User: The target is the filamentation induced by cAMP protein Fic from Betaproteobacteria, possibly a single domain of it.

Target sequence: MLAKAGFWQRWAGTPMNARQIKLLNRLLDGFAGQLTSGKWAAIAKCSSDTALRDIHELLQRGVLVKRDAGGRSTSYALASPTSGLEVP

Starting nanobody, numbered sequentially along the chain: QVQLQESGGGLVQPGGSLRLSCAASGSPISRYDMGWYRQDPGKGRELVALIDTDGEAYYAGSVKGRFTISRDNAKNTVYLEMSSLKPEDTAVYYCNAERNNYRYGYLDFWGQGTQVTVSS

Predicted complex (target, then binder):
Amino acid sequence: MLAKAGFWQRWAGTPMNARQIKLLNRLLDGFAGQLTSGKWAAIAKCSSDTALRDIHELLQRGVLVKRDAGGRSTSYALASPTSGLEVP
Amino acid sequence: QVQLQESGGGLVQPGGSLRLSCAASGSPISRYDMGWYRQDPGKGRELVALIDTDGEAYYAGSVKGRFTISRDNAKNTVYLEMSSLKPEDTAVYYCNAERNNYRYGYLDFWGQGTQVTVSS
Repeated sequence: MLAKAGFWQRWAGTPMNARQIKLLNRLLDGFAGQLTSGKWAAIAKCSSDTALRDIHELLQRGVLVKRDAGGRSTSYALASPTSGLEVP
Repeated sequence: QVQLQESGGGLVQPGGSLRLSCAASGSPISRYDMGWYRQDPGKGRELVALIDTDGEAYYAGSVKGRFTISRDNAKNTVYLEMSSLKPEDTAVYYCNAERNNYRYGYLDFWGQGTQVTVSS
């Protein structure tokens, strides 16, 4: 499970809207299934087009990656949330 | 490793109500996100409702306020209460269980579906 504080520290300089923050926190808290755009729309209470736009922004910025789950539906996951080599 | 069996579908008039049940066997559903999807012929499956392992429910916009998903982990069963049904709700409804498994990665399981028909 990813550390929430480390994730948000890594992405502190990236502007995000409230829907994106909500869904990223949901992924960080543990998500038993896979995140699809349909689930994004349902959780964020937004349109399918808005969900895809929110997701696309996070893909472009490297916050999310696409996963090929072997089915017909595309799913998304957090990119490697910490690759930093910072030592205190 | 989970088998899912839907029931409760049928023919109903517009404005009517139905309750779908999804009985699970093989494994407890307590660690699975559970969902209901629906499908018209020739189209992909569309999410209708999702209930996560913590019991939080989420809905597609087209059914919000009319449908209620619930889970009963003790009975290993998930329900979809459908009210104010419209002809547009006509579809085959499928139950879904999914989780990430530490050994086998992502797992998902589907029932065989139950027909709901909303017609005069």

Expert: All structures here are computed, and every effect on binding reflects how a structure prediction model judges the interface, not a measurement.

User: What does R99->L in the nanobody's CDR3 do?

Expert: It is predicted to weaken binding sharply. R99 only grazes target A32, yet with leucine there the model finds no reliable binding pose. So faint a contact does not explain the loss. The starting design remains the reference, the best so far.

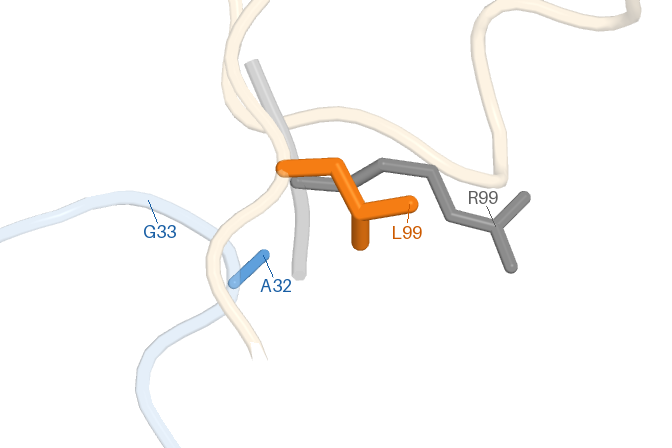
R99->L overlaid on the reference pose near target A32 and G33, with the old side chain gray, the new one orange and target residues blue. The close-ups each come from a single predicted structure, whose polar contacts are dashed; some don't hold up in repeat predictions, and the text doesn't count them.

User: And E98->D with D108->N, both in CDR3?

Expert: Computed binding goes far down, and the pair is dropped. E98 lies against target G33, hydrogen-bonds to the Q34 backbone and forms a salt bridge with K39, while D108 has no stable partner. The variant's pose is uncertain, and neither mutation can be singled out.

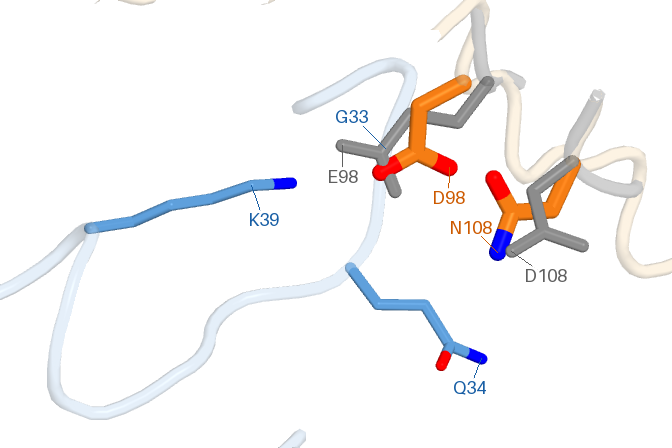
E98->D and D108->N overlaid on the reference pose, with target G33, Q34 and K39.

User: How does L50->M in CDR2 fare?

Expert: Predicted binding is essentially unchanged. Leucine rests on target K39, and the flexible methionine also reaches F31. That extra nonpolar contact brings no evident benefit, so L50 stays.

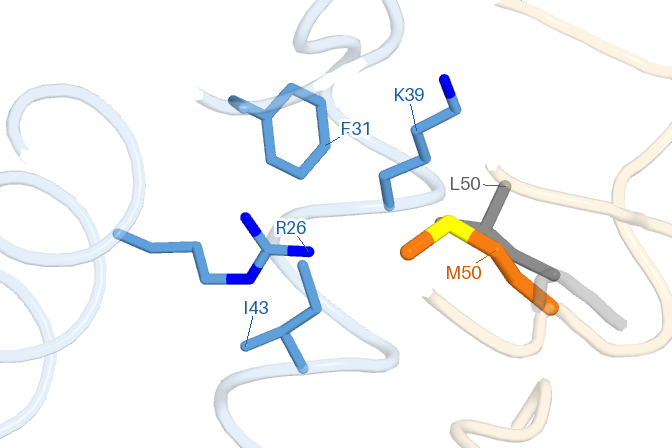
L50->M with target R26, F31, K39 and I43.

User: What about N100->E in CDR3?

Expert: This is expected to reduce affinity. N100 makes a backbone-to-backbone hydrogen bond with target A32. Glutamate could in principle make the same bond, but the variant has no dependable pose, leaving the cause unclear. The reference stands.

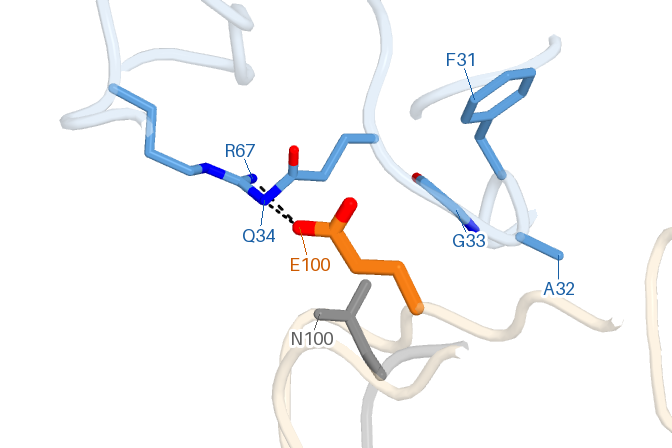
N100->E with target F31, A32, G33, Q34 and R67.

User: Suppose N100->H comes with Y106->Q, also in CDR3.

Expert: Computed binding drops steeply, and neither is kept. Besides changing the residue bonded to target A32, this removes a tyrosine lying against target G33 and Q34. Losing that broad ring may matter, but the model cannot place the variant with confidence, and either mutation could be responsible.

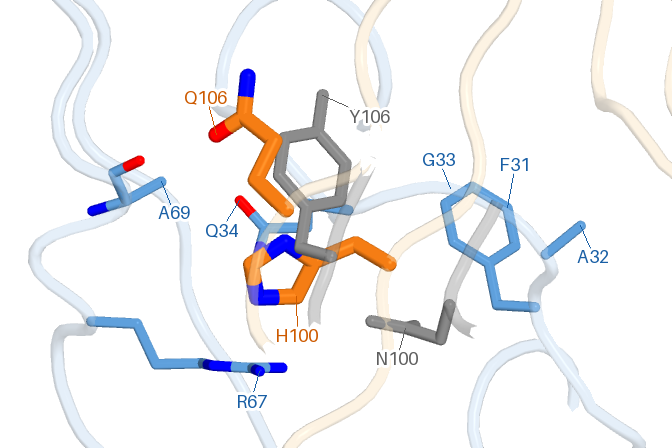
N100->H and Y106->Q overlaid on the reference pose, with target F31, A32, G33, Q34, R67 and A69.

User: What happens with L50->F and D52->E in CDR2?

Expert: Together they are predicted to strengthen binding, and this variant becomes the reference. Where leucine touched only target K39, phenylalanine also covers F31 and I43, a largely nonpolar patch that plausibly suits a ring. The longer E52 keeps the salt bridge D52 made with target R26. The gain belongs to the pair.

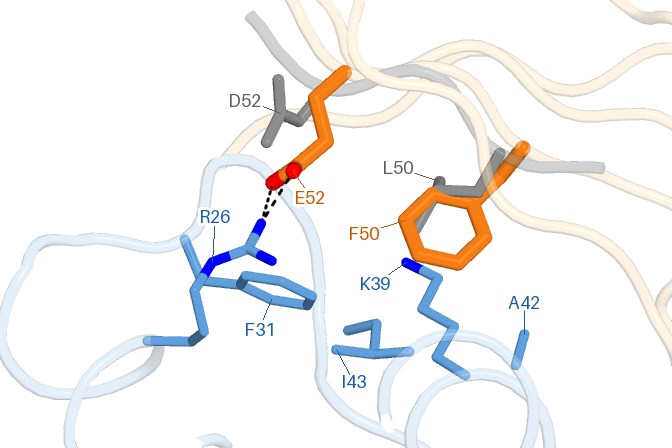
L50->F and D52->E with target R26, F31, K39, A42 and I43.

User: On that reference, what about E98->D with N101->R in CDR3?

Expert: Computed binding goes up, and both are carried forward. The shorter D98 retains glutamate's contacts with target G33, the Q34 backbone and K39, adding packing and further hydrogen bonding with Q34. Binder D33 also gains a salt bridge to K39. Position 101 has no lasting contact before or after. E98->D was part of a large predicted loss earlier, so its partner mutation or the background evidently matters.

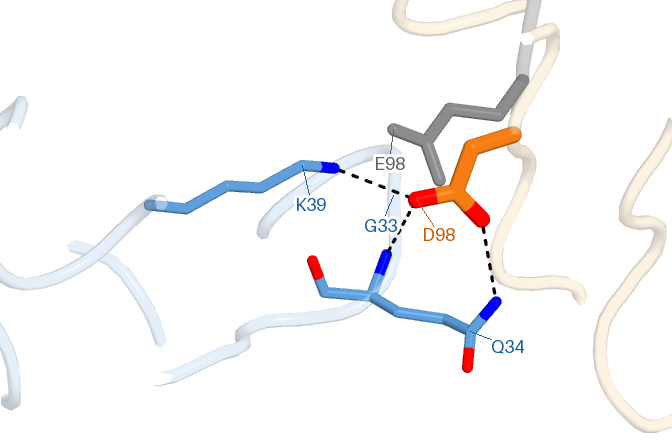
E98->D with target G33, Q34 and K39.

User: And R99->E together with Y106->H?

Expert: A large reduction in affinity is expected, so the reference holds. R99 skims target A32 and G33, and glutamate skims only A32. Histidine packs on target Q34 as tyrosine did. Elsewhere, binder L47 leaves target G38, and binder Y102 loses its hydrogen bond to the target F31 backbone. The charge reversal or the smaller ring may shift the loop.

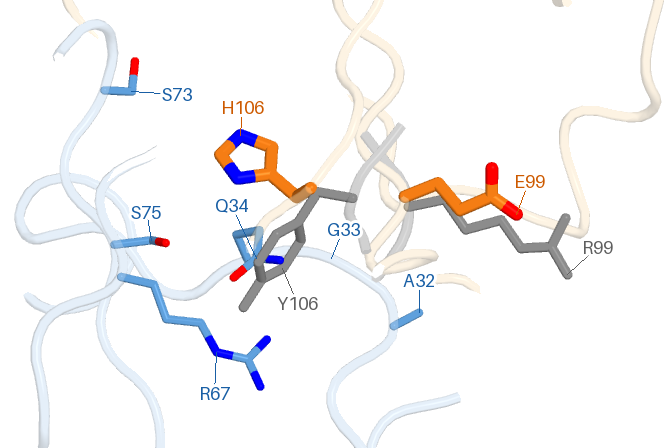
R99->E and Y106->H with target A32, G33, Q34, R67, S73 and S75.

User: What does R99->L do alone in the current reference?

Expert: Computed binding hardly moves, and R99 is retained. Leucine brushes target A32 and G33 just as arginine does. The same mutation was predicted to be very costly in the starting design, so the revised interface may be more tolerant.

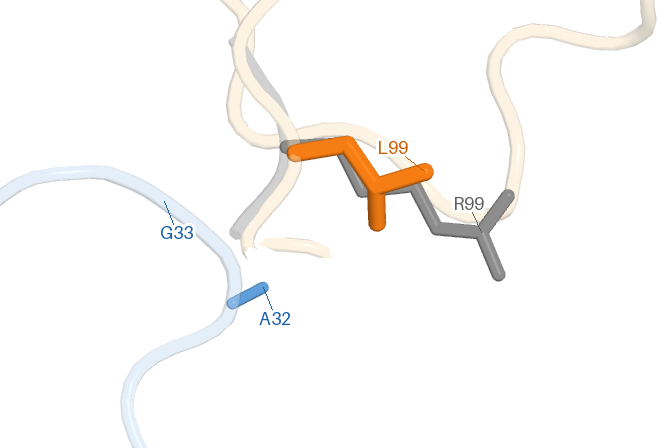
R99->L with target A32 and G33.

User: How about D98->N with N100->L?

Expert: Predicted affinity stays about level, and neither is adopted. N98 still hydrogen-bonds to target Q34 and trades the K39 salt bridge for a hydrogen bond. L100 preserves the backbone bond to target A32 and extends its packing from G33 to Q34 and R67. A neutral polar residue seems workable at 98, although the two effects could be cancelling.

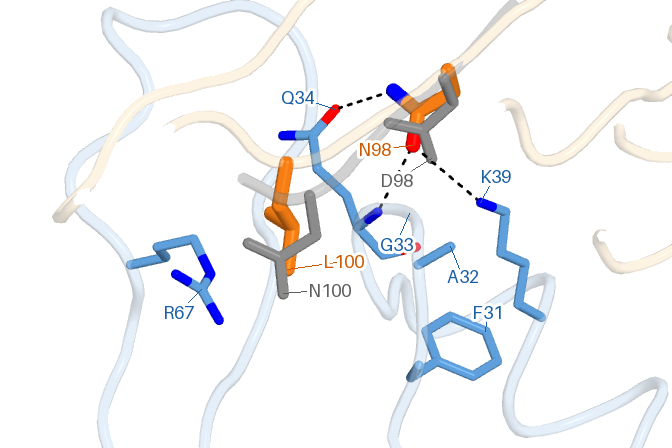
D98->N and N100->L with target F31, A32, G33, Q34, K39 and R67.

User: And D98->V with Y106->W?

Expert: These are predicted to weaken binding greatly and are discarded. Valine's side chain cannot replace aspartate's polar bonds to target Q34 and K39, and tryptophan adds bulk where tyrosine meets Q34. Either could be the problem, and no trustworthy pose emerges to tell them apart.

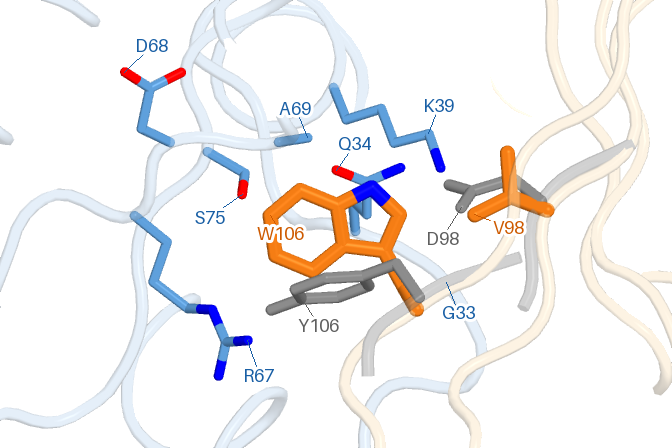
D98->V and Y106->W overlaid on the reference pose, with target G33, Q34, K39, R67, D68, A69 and S75.

User: What comes of F50->L with L107->Q in CDR3?

Expert: Computed binding falls a long way, with no convincing pose, so the reference is unchanged. The ring spanning target F31, K39 and I43 is gone. L107 has no persistent target contact, but it might support the loop, so the loss cannot be pinned on position 50.

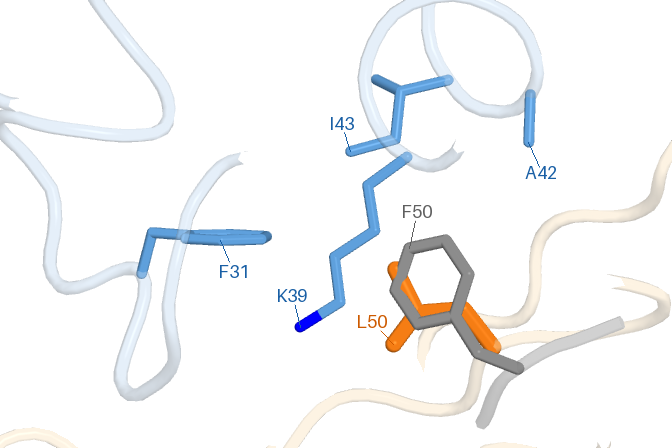
F50->L with target F31, K39, A42 and I43.

User: What about R31->I in CDR1 with N100->D?

Expert: The pair is expected to enhance affinity and gives a new reference. D100 keeps the backbone bond to target A32, packs on Q34 instead of G33 and gains a salt bridge with R67. Binder Y102 swaps its bond to target F31 for a backbone bond to R67 and touches A77. I31 just grazes target A32, where arginine had no steady contact. The new charge pairing is a plausible cause, though it is not isolated, and glutamate at 100 fared poorly in the starting design.

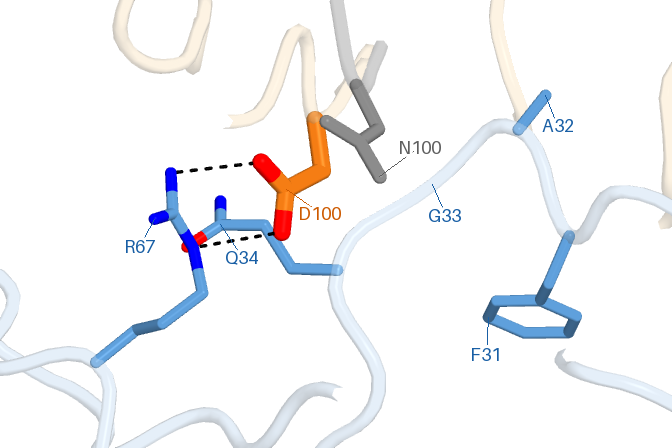
N100->D with target F31, A32, G33, Q34 and R67.

User: How does Y58->M in CDR2 do alongside D108->I?

Expert: Computed binding goes down, and both are left out. Methionine lies on target A42 and I43 as tyrosine did, while position 108 stays peripheral, near target Q34 and now A69. Other contacts reshuffle: binder E56 gains a salt bridge with target R26, but binder D100, Y102 and R103 lose packing on target Q34, A77 and E86, respectively. No single cause stands out.

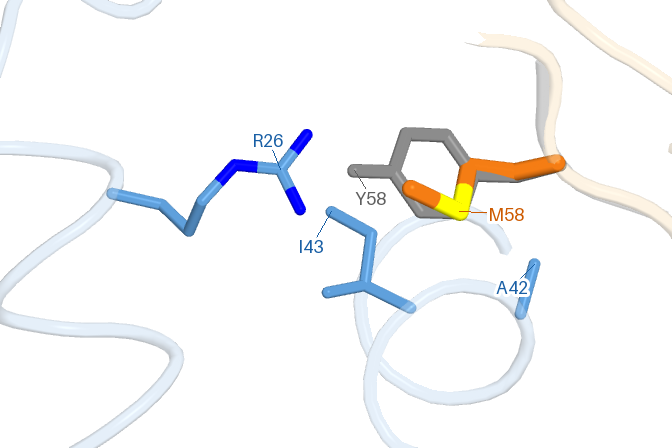
Y58->M with target R26, A42 and I43.

User: And D100->N with R103->P in CDR3?

Expert: This variant is predicted to weaken binding and is not kept. N100 holds the backbone bond to target A32 but offers R67 a hydrogen bond in place of a salt bridge. Proline gives up R103's packing and salt bridge with target E86, and binder Y102 and Y104 lose contacts too. Lost charge pairing and proline's constraint on the backbone may both contribute.

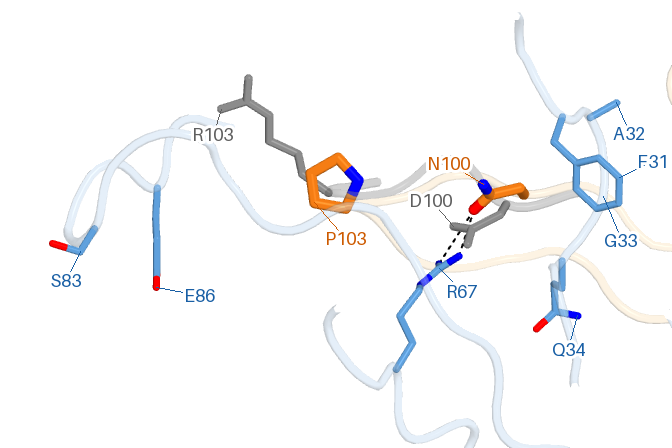
D100->N and R103->P with target F31, A32, G33, Q34, R67, S83 and E86.

User: What if D33->N in CDR1 accompanies D100->G?

Expert: Expected affinity drops sharply, so the reference stays. D33 bonded to the target G33 backbone and paired with K39, whereas asparagine just rests on A32. G100 loses the bonds to target A32 and R67, and binder Y102 and R103 lose their packing on target E86. Glycine may loosen the loop, but the effects are not separated.

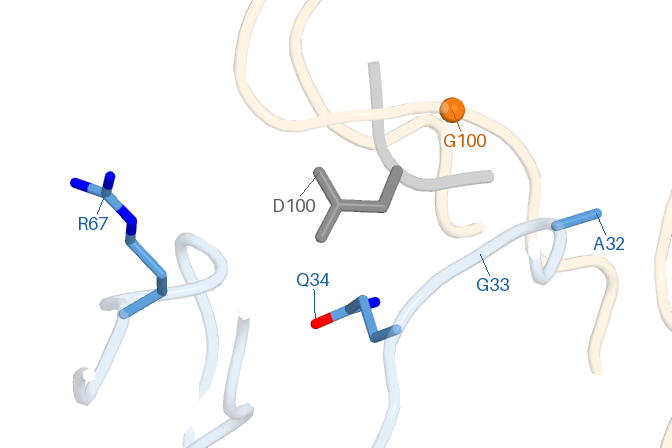
D100->G with target A32, G33, Q34 and R67.

User: What does D33->A do by itself?

Expert: It is predicted to strengthen binding, and the variant becomes the reference. Alanine gives up the bonds to target G33 and K39, scarcely touching either. Meanwhile, binder E52 trades its salt bridge with target R26 for packing on A32 and hydrogen bonds to the A32 and G33 backbone. A small side chain may make room for this arrangement. It also suggests that losing the charge at 33 does not by itself explain the previous result.

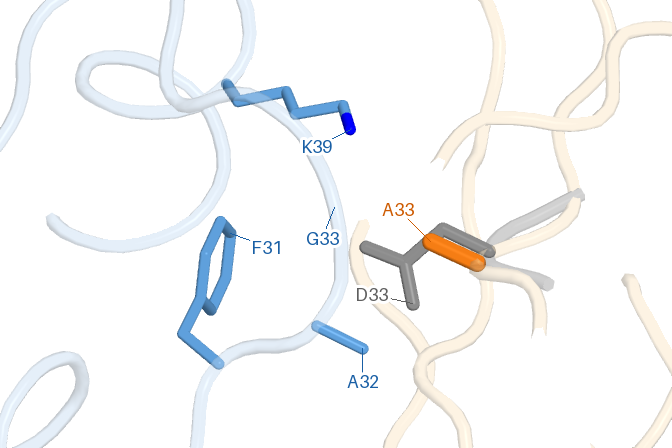
D33->A with target F31, A32, G33 and K39.

User: How about Y59->K in CDR2 with Y102->F in CDR3?

Expert: There is little change in computed binding, and neither is taken up. Position 59 only brushes target A42 either way. F102 keeps the backbone bond to target R67 and the packing on A77 and L85, while losing P81 and E86. The tyrosine hydroxyl appears dispensable in this pairing.

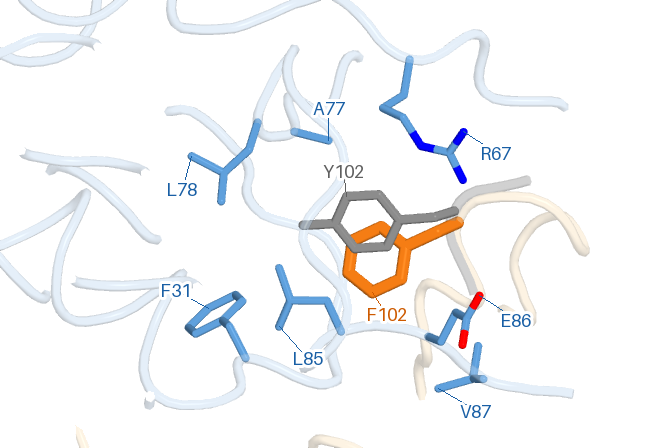
Y102->F with target F31, R67, A77, L78, L85, E86 and V87.

User: And F50->P with Y104->D in CDR3?

Expert: Predicted binding is much the same, so the reference remains. Proline touches target K39 but not F31 or I43. D104 abandons tyrosine's packing on target E86, V87 and P88, and binder R101 and R103 also lose contacts with that stretch. Binder L47 gains target G38, but the contacts do not explain why so much loss is tolerated.

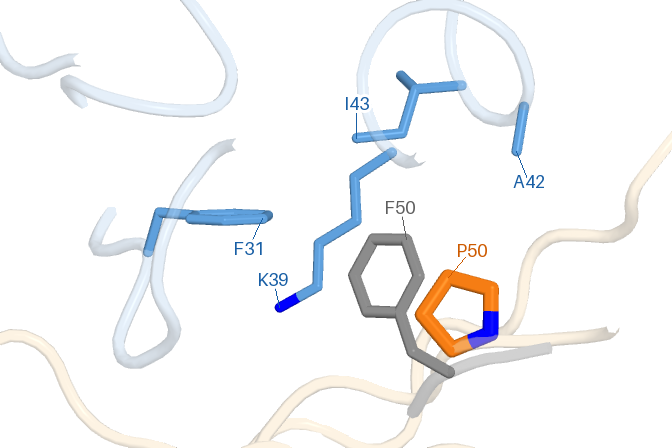
F50->P with target F31, K39, A42 and I43.

User: Which design is best overall?

Expert: The reference established by D33->A, which is predicted to bind far more strongly than the start and has a confidently modelled interface. It carries R31->I, D33->A, L50->F, D52->E, E98->D, N100->D and N101->R.

Final sequence: QVQLQESGGGLVQPGGSLRLSCAASGSPISIYAMGWYRQDPGKGRELVAFIETDGEAYYAGSVKGRFTISRDNAKNTVYLEMSSLKPEDTAVYYCNADRDRYRYGYLDFWGQGTQVTVSS

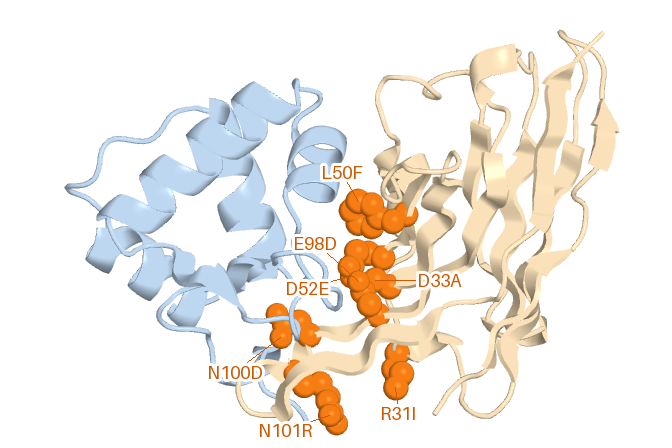
The whole final complex, with the target pale blue, the binder pale orange and side chains that differ from the start as orange spheres.

User: What does this target want from a binder?

Expert: The predictions favor polar anchors around target A32, G33 and Q34, with acids meeting nearby basic residues. Binder 98 suits a side chain that can bond to target Q34 and K39, such as aspartate or perhaps asparagine. At binder 100, aspartate combines a backbone bond to target A32 with a salt bridge to R67. A small alanine is favored at binder 33, with binder E52 reaching the target backbone and D54 pairing with target R26.

Aromatic residues supply much of the packing: binder F50 on target F31, K39 and I43, Y58 on I43, Y102 on A77 and L85, and Y106 on Q34. Binder R103 pairs with target E86. The rings at 50 and 104 seem less essential, since they can be replaced together with little predicted change.

The predictions argue against replacing binder Y106, and against valine at 98, glutamate at 99, glycine at 100 or proline at 103, though each appears only alongside another mutation. More contacts do not guarantee better computed binding, and a mutation's predicted effect can change with the design around it.